# Nanobody design against a Marivirga RelE/ParE toxin

A helical surface that mixes hydrocarbon with acidic and basic side chains poses a chemical problem: a binder must cover the oily parts without stranding a charge or a hydrogen-bonding group. Here that surface belonged to a type II toxin-antitoxin system RelE/ParE family toxin from Marivirga, possibly a single domain of it, and the binder was a 123-residue nanobody. Nothing was measured, and all structures and effects on binding came from a model.

Target sequence: MEVVITEPAEKSLKNIYCRFEADIAIKFTNKILDRADTLQTFSNRGRLVDELQSLQQEHRYIIERNYKIIAKQKNAKVYVTDVFDMNNDPGKIKINHQS

Starting nanobody: QVKLEESGGGSVQAGGSLRLSCAASGHISSNSTMGWFRQVPGKEREGVARILLRLGFPWYADSVRDRFTISQDNAKNTVYLQMNSLKLEDTAIYYCTLLSTVSGLRISPDEVWGQGTQVTVSS

Folding the sequences together gives this model.
């Protein structure tokens, strides 16, 4: 199943890649992407995201370090909709999924 | 085994432009970063620019920001460094590098370096 990084998730990853020093930036970004790529095989992995249940899209998350990798399935693809820093207010997860 | 072939170096007058190319042969992960470091004899190597191949995120050292542009051609496993408005202090050996970190928190021993290409800027 194809894993697609959406624009909101790209913005989070770009912030990590561009703000940390090279060795940290590359390692964190690669580990997050490698973890997200496991959804190609295990597409229903993770716990439901409580903050997004009202959307009825069954968003799930898996964890890498202090980040939630938030994803949903649609049309035989897995969309990564956010890479959320767990040190932030969980209410921001809902805000990040509003158009 | 991944090998890097660099090209595009040479001599140019200040204010001129050069374009460096770096082609990777062999298998590379899309989660890899490619880029350039440069070294002036007697000084430590410094990072110039890098790009995350999968998503195209560029990073630039402050000293080259807005003058240099890194780009990629994923079909050819090649990255380019367009160097504009060159200054005397840009004179250095430029090394292409491939950074592929699959495990741990540090850059892994899968770091690959090119042979280096000389860039000389004269007045």
């Amino acid at each position: 199943m194809e894993v697609v990084i959406t624009e909101p998730a790209e913005k989070s990853l770009k912030n990590i890649y561009c703000r940390f020093e090279a060795d940290i930036a590359i390692k964190f970004t690669n580990k997050i992407l490698d973890r997200a790529d496991t959804l190609q095989t295990f597409s229903n992995r993770g716990r439901l995201v409580d903050e997004l249940q009202s959307l009825q899209q069954e968003h799930r998350y898996i964890i890498e370090r202090n980040y939630k990798i938030i994803a949903k399935q649609k049309n035989a693809k897995v969309y990564v909709t956010d890479v959320f820093d767990m040190n932030n207010d969980p209410g921001k997860i809902k805000i990040n999924h509003q158009s | 085994q991944v090998k890097l072939e660099e090209s595009g170096g040479g001599s140019v007058q200040a204010g001129g432009s050069l374009r460096l190319s770096c082609a990777a042969s062999g298998h590379i992960s899309s989660n890899s970063t490619m880029g350039w470091f440069r070294q002036v004899p007697g000084k430590e190597r410094e990072g110039v620019a890098r790009i995350l191949l999968r998503l195209g995120f560029p990073w630039y050292a402050d000293s080259v920001r807005d003058r240099f542009t890194i780009s990629q051609d994923n079909a050819k496993n090649t990255v380019y460094l367009q160097m504009n408005s060159l200054k005397l202090e840009d004179t250095a050996i430029y090394y292409c590098t491939l950074l592929s970190t699959v495990s741990g928190l540090r850059i892994s021993p899968d770091e690959v370096w090119g042979q280096g290409t000389q860039v000389t800027v004269s007045s």

Numbering runs sequentially along each chain, without an antibody scheme. Each design was built on and compared with the incumbent, the best design up to that point, initially the starting nanobody.

## 1. I28T+S29D+P109E+D110Y

I28T+S29D+P109E+D110Y was predicted to weaken binding greatly and was discarded. None of the original residues, in CDR1 and CDR3, had steadily touched the target, yet the new design could not be placed with confidence. The old contacts did not explain this; altered loop shape or charge may have contributed.

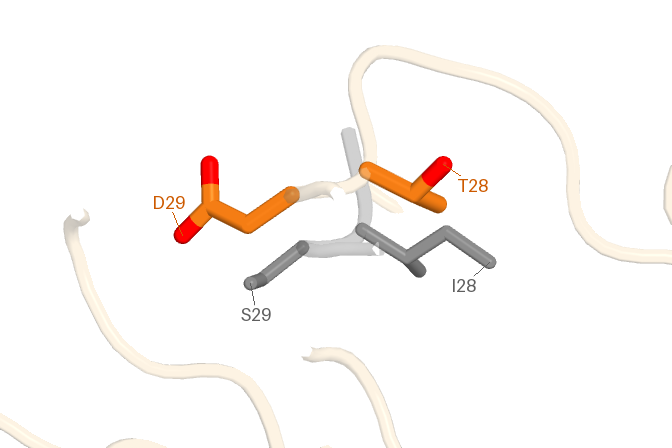
S29D and I28T, with old side chains gray and new ones orange; target residues, blue in the close-ups, are too distant to appear here. In every panel, a dashed line is a polar contact in that particular model; the text follows the consensus of the predictions, so the two can differ.

## 2. R50N+L52I+R54H+F57V

The CDR2 set R50N+L52I+R54H+F57V was expected to hurt and was dropped. Binder Arg50 and Leu52 had hydrogen-bonded to target Tyr17, Arg54 had paired with target Asp37, and Phe57 had covered target Glu10, Leu13, Lys14 and Tyr17. No reliable pose emerged. Shorter side chains plausibly could not span the same surface, though no single replacement could be blamed.

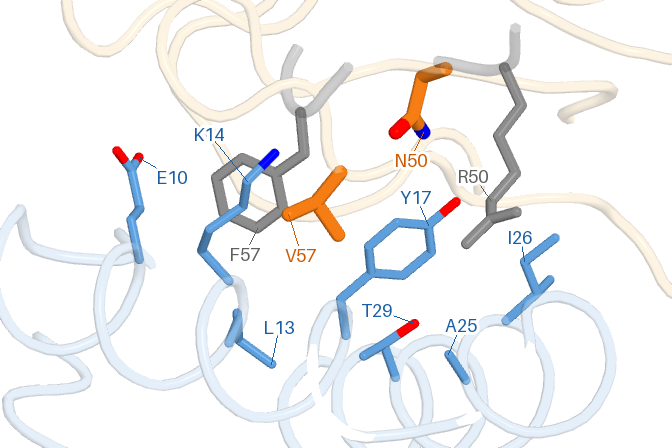
F57V and R50N, with target residues including Leu13, Lys14, Tyr17 and Ile26.

## 3. L55P+V102L+G104L+L105I

Much weaker binding was predicted for L55P+V102L+G104L+L105I, so the incumbent stayed. Binder Leu55 had rested against target Glu10 and Leu33, while the CDR3 residues only grazed the target. The new pose was uncertain. Introducing proline and removing glycine both restrict a backbone, which may have distorted the loops.

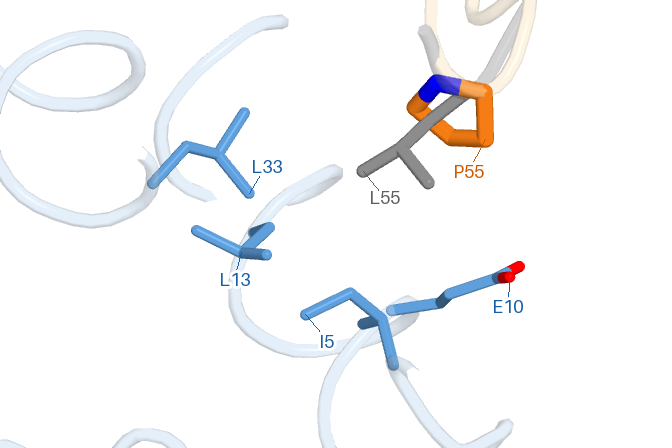
L55P, overlaid on the earlier pose, with target Ile5, Glu10, Leu13 and Leu33.

## 4. L52T+V102T+L105F+R106G

L52T+V102T+L105F+R106G was expected to hurt badly and was not kept. Binder Leu52 had lain against target Tyr17 and hydrogen-bonded to it through the backbone; the other positions made marginal contacts. Smaller, more polar threonine might have covered the ring less well, but the complex was too uncertain to tell.

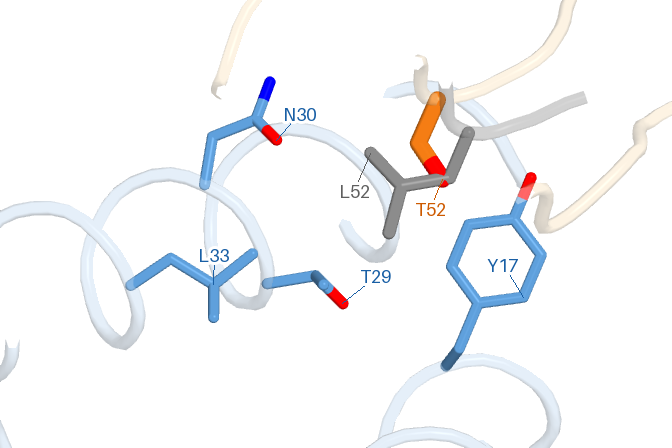
L52T with target Tyr17, Thr29, Asn30 and Leu33.

## 5. T33E+G104S

With T33E+G104S, predicted binding weakened sharply, and the design was set aside. Binder Thr33 had hydrogen-bonded to target Tyr17 and touched Ile26, whereas Gly104 only brushed target Lys27 and Lys31. No dependable pose was found. Burying a carboxylate beside nonpolar side chains could have been costly, although its effect was not isolated.

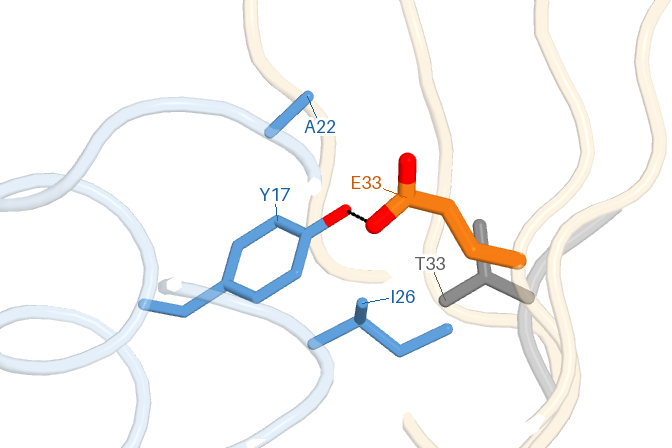
T33E with target Tyr17, Ala22 and Ile26.

## 6. F57Y+R106M

F57Y+R106M was predicted to weaken binding considerably, leaving the incumbent in place. Binder Phe57 had fitted along the target helix from Glu10 to Tyr17, and Arg106 had scarcely reached target Lys27. Tyrosine adds a hydroxyl that needs room and a partner, while methionine removed a charge. Either might have mattered, and the pose was unresolved.

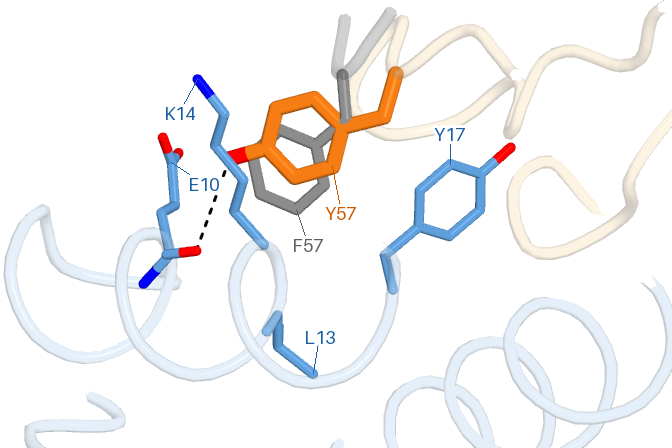
F57Y with target Glu10, Leu13, Lys14 and Tyr17.

## 7. F57Y+L105R

F57Y+L105R was expected to hurt, and it was rejected. Binder Leu105 had made only glancing contact with target Lys27, where arginine would bring a like charge. The pose was again uncertain. Two losses sharing F57Y suggested that the hydroxyl suited this helix face poorly, without proving it.

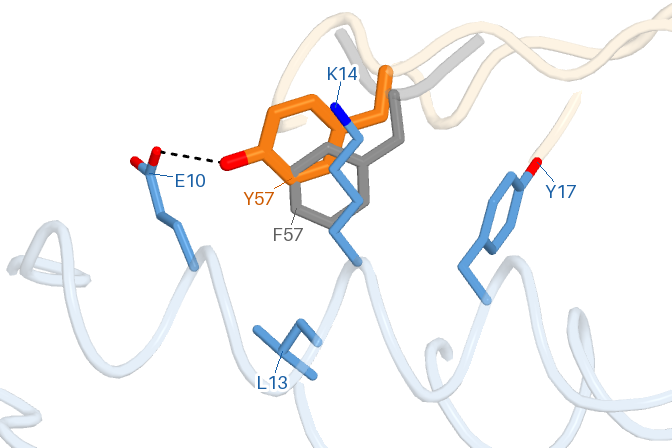
F57Y beside target Glu10, Leu13, Lys14 and Tyr17.

## 8. L99I+S103K

L99I+S103K, both in CDR3, was predicted to strengthen binding and became the incumbent. Binder Ile99 touched target Ile26 just as leucine had, preserving a nonpolar pairing. Neither serine nor lysine at 103 held a steady contact. The contacts therefore left the gain unexplained.

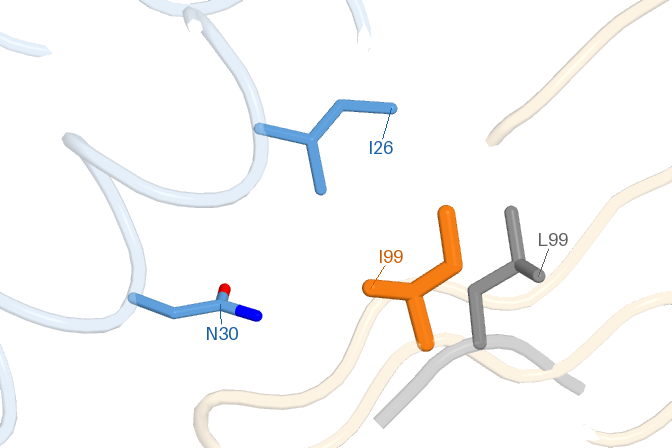
L99I with target Ile26 and Asn30.

## 9. I28T+T33I

Weaker binding was predicted for I28T+T33I, which was not carried forward. Binder position 28 stayed off the target. Ile33 gave up threonine's hydrogen bond to target Tyr17 for nonpolar contact with that ring, while still touching Ile26. The pose shifted, and binder Asn31 traded target Leu33 and Asp37 for Asn30. The cost could have come from either replacement.

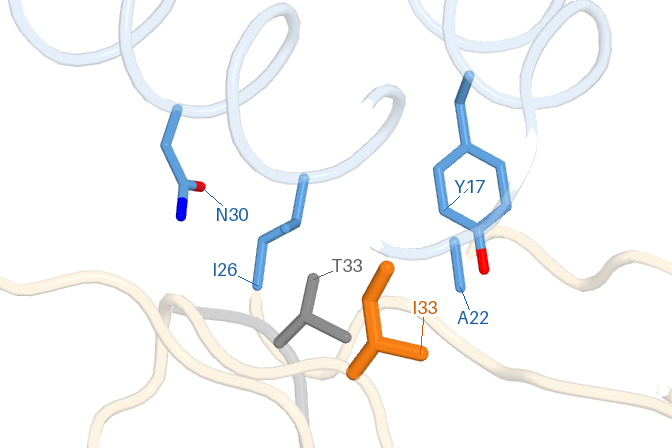
T33I with target Tyr17, Ala22, Ile26 and Asn30.

## 10. R50S+L55T

R50S+L55T was expected to hurt severely, and the incumbent stood. Binder Arg50 had hydrogen-bonded to the backbone of target Tyr17 and lain against Tyr17 and Ile26; Leu55 had touched target Ile5 and Glu10. The new design had no trustworthy pose. Small polar side chains probably lacked the necessary reach and hydrocarbon surface.

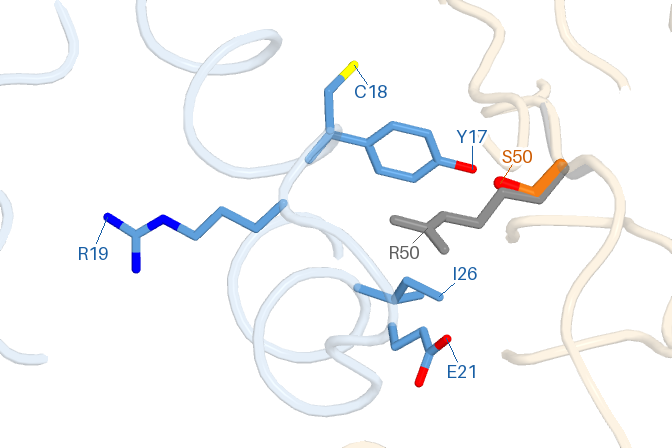
R50S, overlaid on the earlier pose, with target residues including Tyr17, Cys18 and Ile26.

## 11. R54I+I107R

The model predicted that R54I+I107R would weaken binding, so it was dropped. Binder Arg54 had formed a salt bridge with target Asp37, whereas isoleucine merely grazed target Leu33. Position 107 made no steady contact before or after. Binder Asn31 also lost hydrogen bonds to target Asp34 and Asp37, and new contacts with Asn30 and the Phe20 backbone apparently did not compensate.

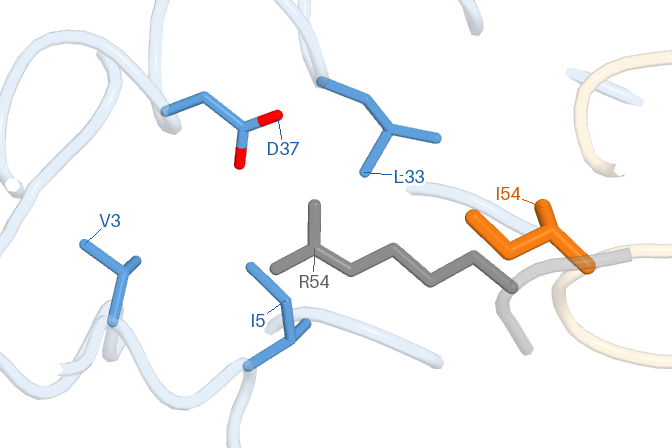
R54I with target Val3, Ile5, Leu33 and Asp37.

## 12. S32T+P109V

S32T+P109V was expected to help and took over as the incumbent. Binder Val109 lay against target Lys27, where proline had made no steady contact; a lysine's hydrocarbon stem can make a good nonpolar partner. Thr32 lost serine's faint contact with target Asn30, but binder Asn31 gained a backbone hydrogen bond there. Valine was a plausible but unproven contributor.

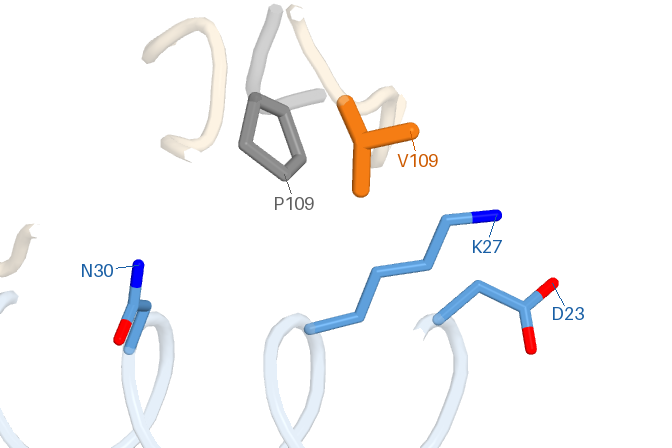
P109V with target Asp23, Lys27 and Asn30.

## 13. T33I+L55F+I107D+D110I

Stronger binding was predicted for T33I+L55F+I107D+D110I, making it the new incumbent. Binder Phe55 retained leucine's contacts with target Glu10 and Leu33 and also reached Leu13. Ile33 traded threonine's hydrogen bond for nonpolar contact spanning target Tyr17, Ala22 and Ile26. Asp107 formed a salt bridge with target Lys31, replacing isoleucine's contacts with Lys27 and Lys31, while position 110 stayed clear.

Binder Arg50 and Phe57 gained hydrogen bonds to target Tyr17, although Arg54 lost its salt bridge. Fuller nonpolar coverage and the new charge pair may have shared the credit. T33I had also appeared in design 9, so its own contribution remained unclear.

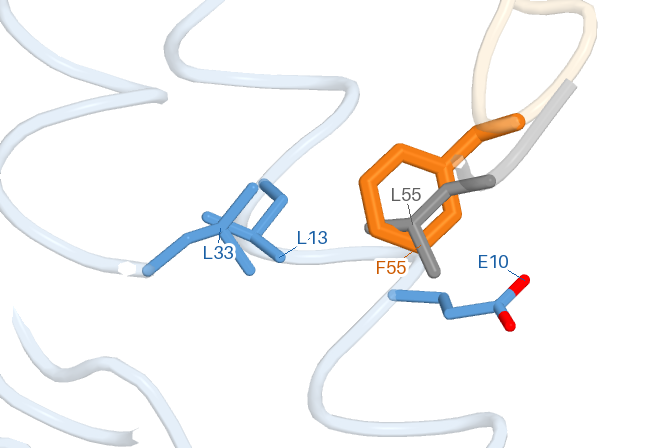
L55F with target Glu10, Leu13 and Leu33.

## 14. I51F+F55Y+F57P+T101I

I51F+F55Y+F57P+T101I was predicted to weaken binding drastically and was discarded. Binder Ile51 had been peripheral, but Phe55 and Phe57 had covered target Leu13 and its surroundings, and Thr101 had hydrogen-bonded to target Asn30. The new arrangement could not be modelled confidently. Proline lacks an aromatic ring and a backbone NH, and isoleucine lacks a hydroxyl, so several interactions were probably disrupted together.

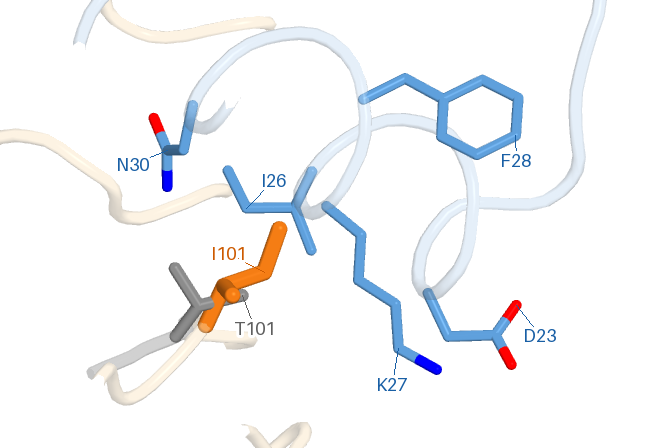
T101I, overlaid on the earlier pose, with target residues including Ile26, Lys27 and Asn30.

## 15. T32S+G104S

T32S+G104S was expected to hurt, so the incumbent remained. Binder position 32 grazed target Ile26 either way, and 104 had no steady contact. Binder Asp107, however, now pressed against target Lys31 and sat near the like-charged Asp34. Repulsion or a subtle change in loop shape might have accounted for the loss.

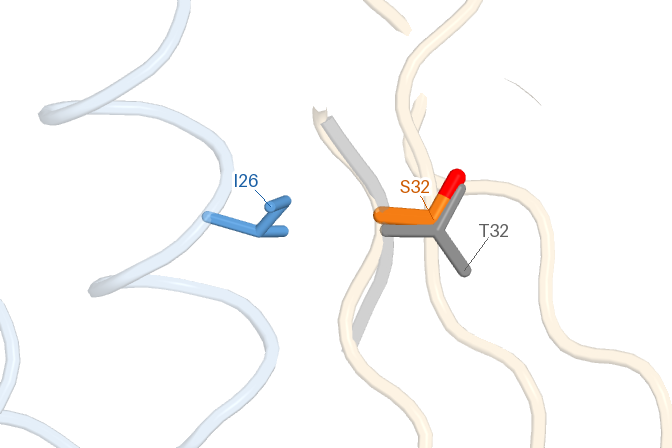
T32S with target Ile26.

## 16. W59L+V109E

For W59L+V109E, the model predicted far weaker binding, and neither replacement was kept. Binder Leu59 still touched target Tyr17 and Cys18, though with a smaller side chain than tryptophan. Glu109 made a salt bridge with target Lys27 but brought its charge close to Asp23, which valine had simply rested against. Binder Thr101 also lost contact with target Ile26 and Lys27. The salt bridge apparently could not offset these changes.

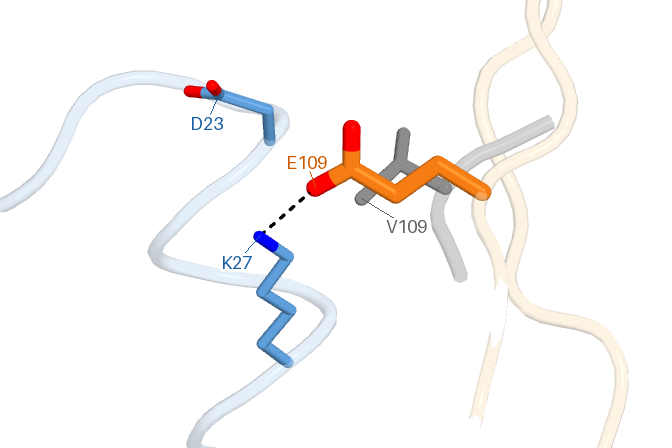
V109E with target Asp23 and Lys27.

## What the predictions favored

The best overall was design 13, carrying S32T+T33I+L55F+L99I+S103K+I107D+P109V+D110I. It was predicted to bind far more strongly than the start, with a confidently modelled interface.

Final nanobody: QVKLEESGGGSVQAGGSLRLSCAASGHISSNTIMGWFRQVPGKEREGVARILLRFGFPWYADSVRDRFTISQDNAKNTVYLQMNSLKLEDTAIYYCTLISTVKGLRDSVIEVWGQGTQVTVSS

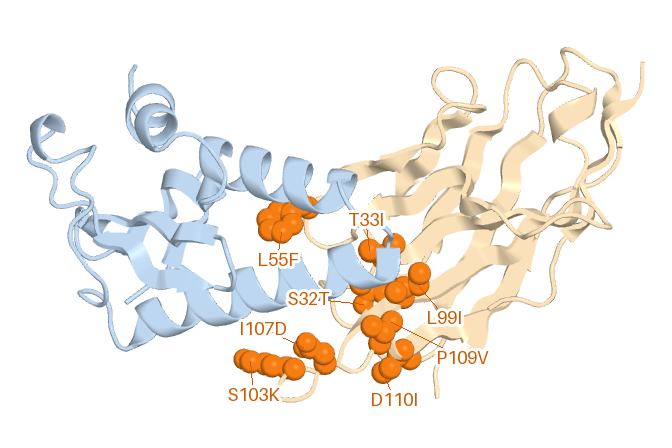
The final complex, with the target pale blue, the binder pale orange and side chains that differ from the start as orange spheres.

The predictions favored surrounding target Tyr17 with binder Ile33, Arg50, Leu52, Phe57 and Trp59, combining large or nonpolar side chains with hydrogen bonds from Arg50 and the Phe57 backbone. Binder Phe55 extended that cover over target Leu13 and Leu33, with Arg54 alongside. Polar Asn31 and Thr101 on the binder hydrogen-bonded to target Asn30. Along the same target helix, small nonpolar Val109 suited Asp23 and Lys27, and acidic Asp107 paired with Lys31.

The predictions disfavored designs that shortened binder Arg50, replaced Leu52 or Phe57, put proline or a hydroxyl at 55, replaced Gly104, or placed glutamate at 33 or 109. Because replacements always came in groups, these were patterns and not isolated effects. Overall, the favored binder covered the target's hydrocarbon broadly and placed charges where an opposite charge was within reach and like charges stayed at a distance.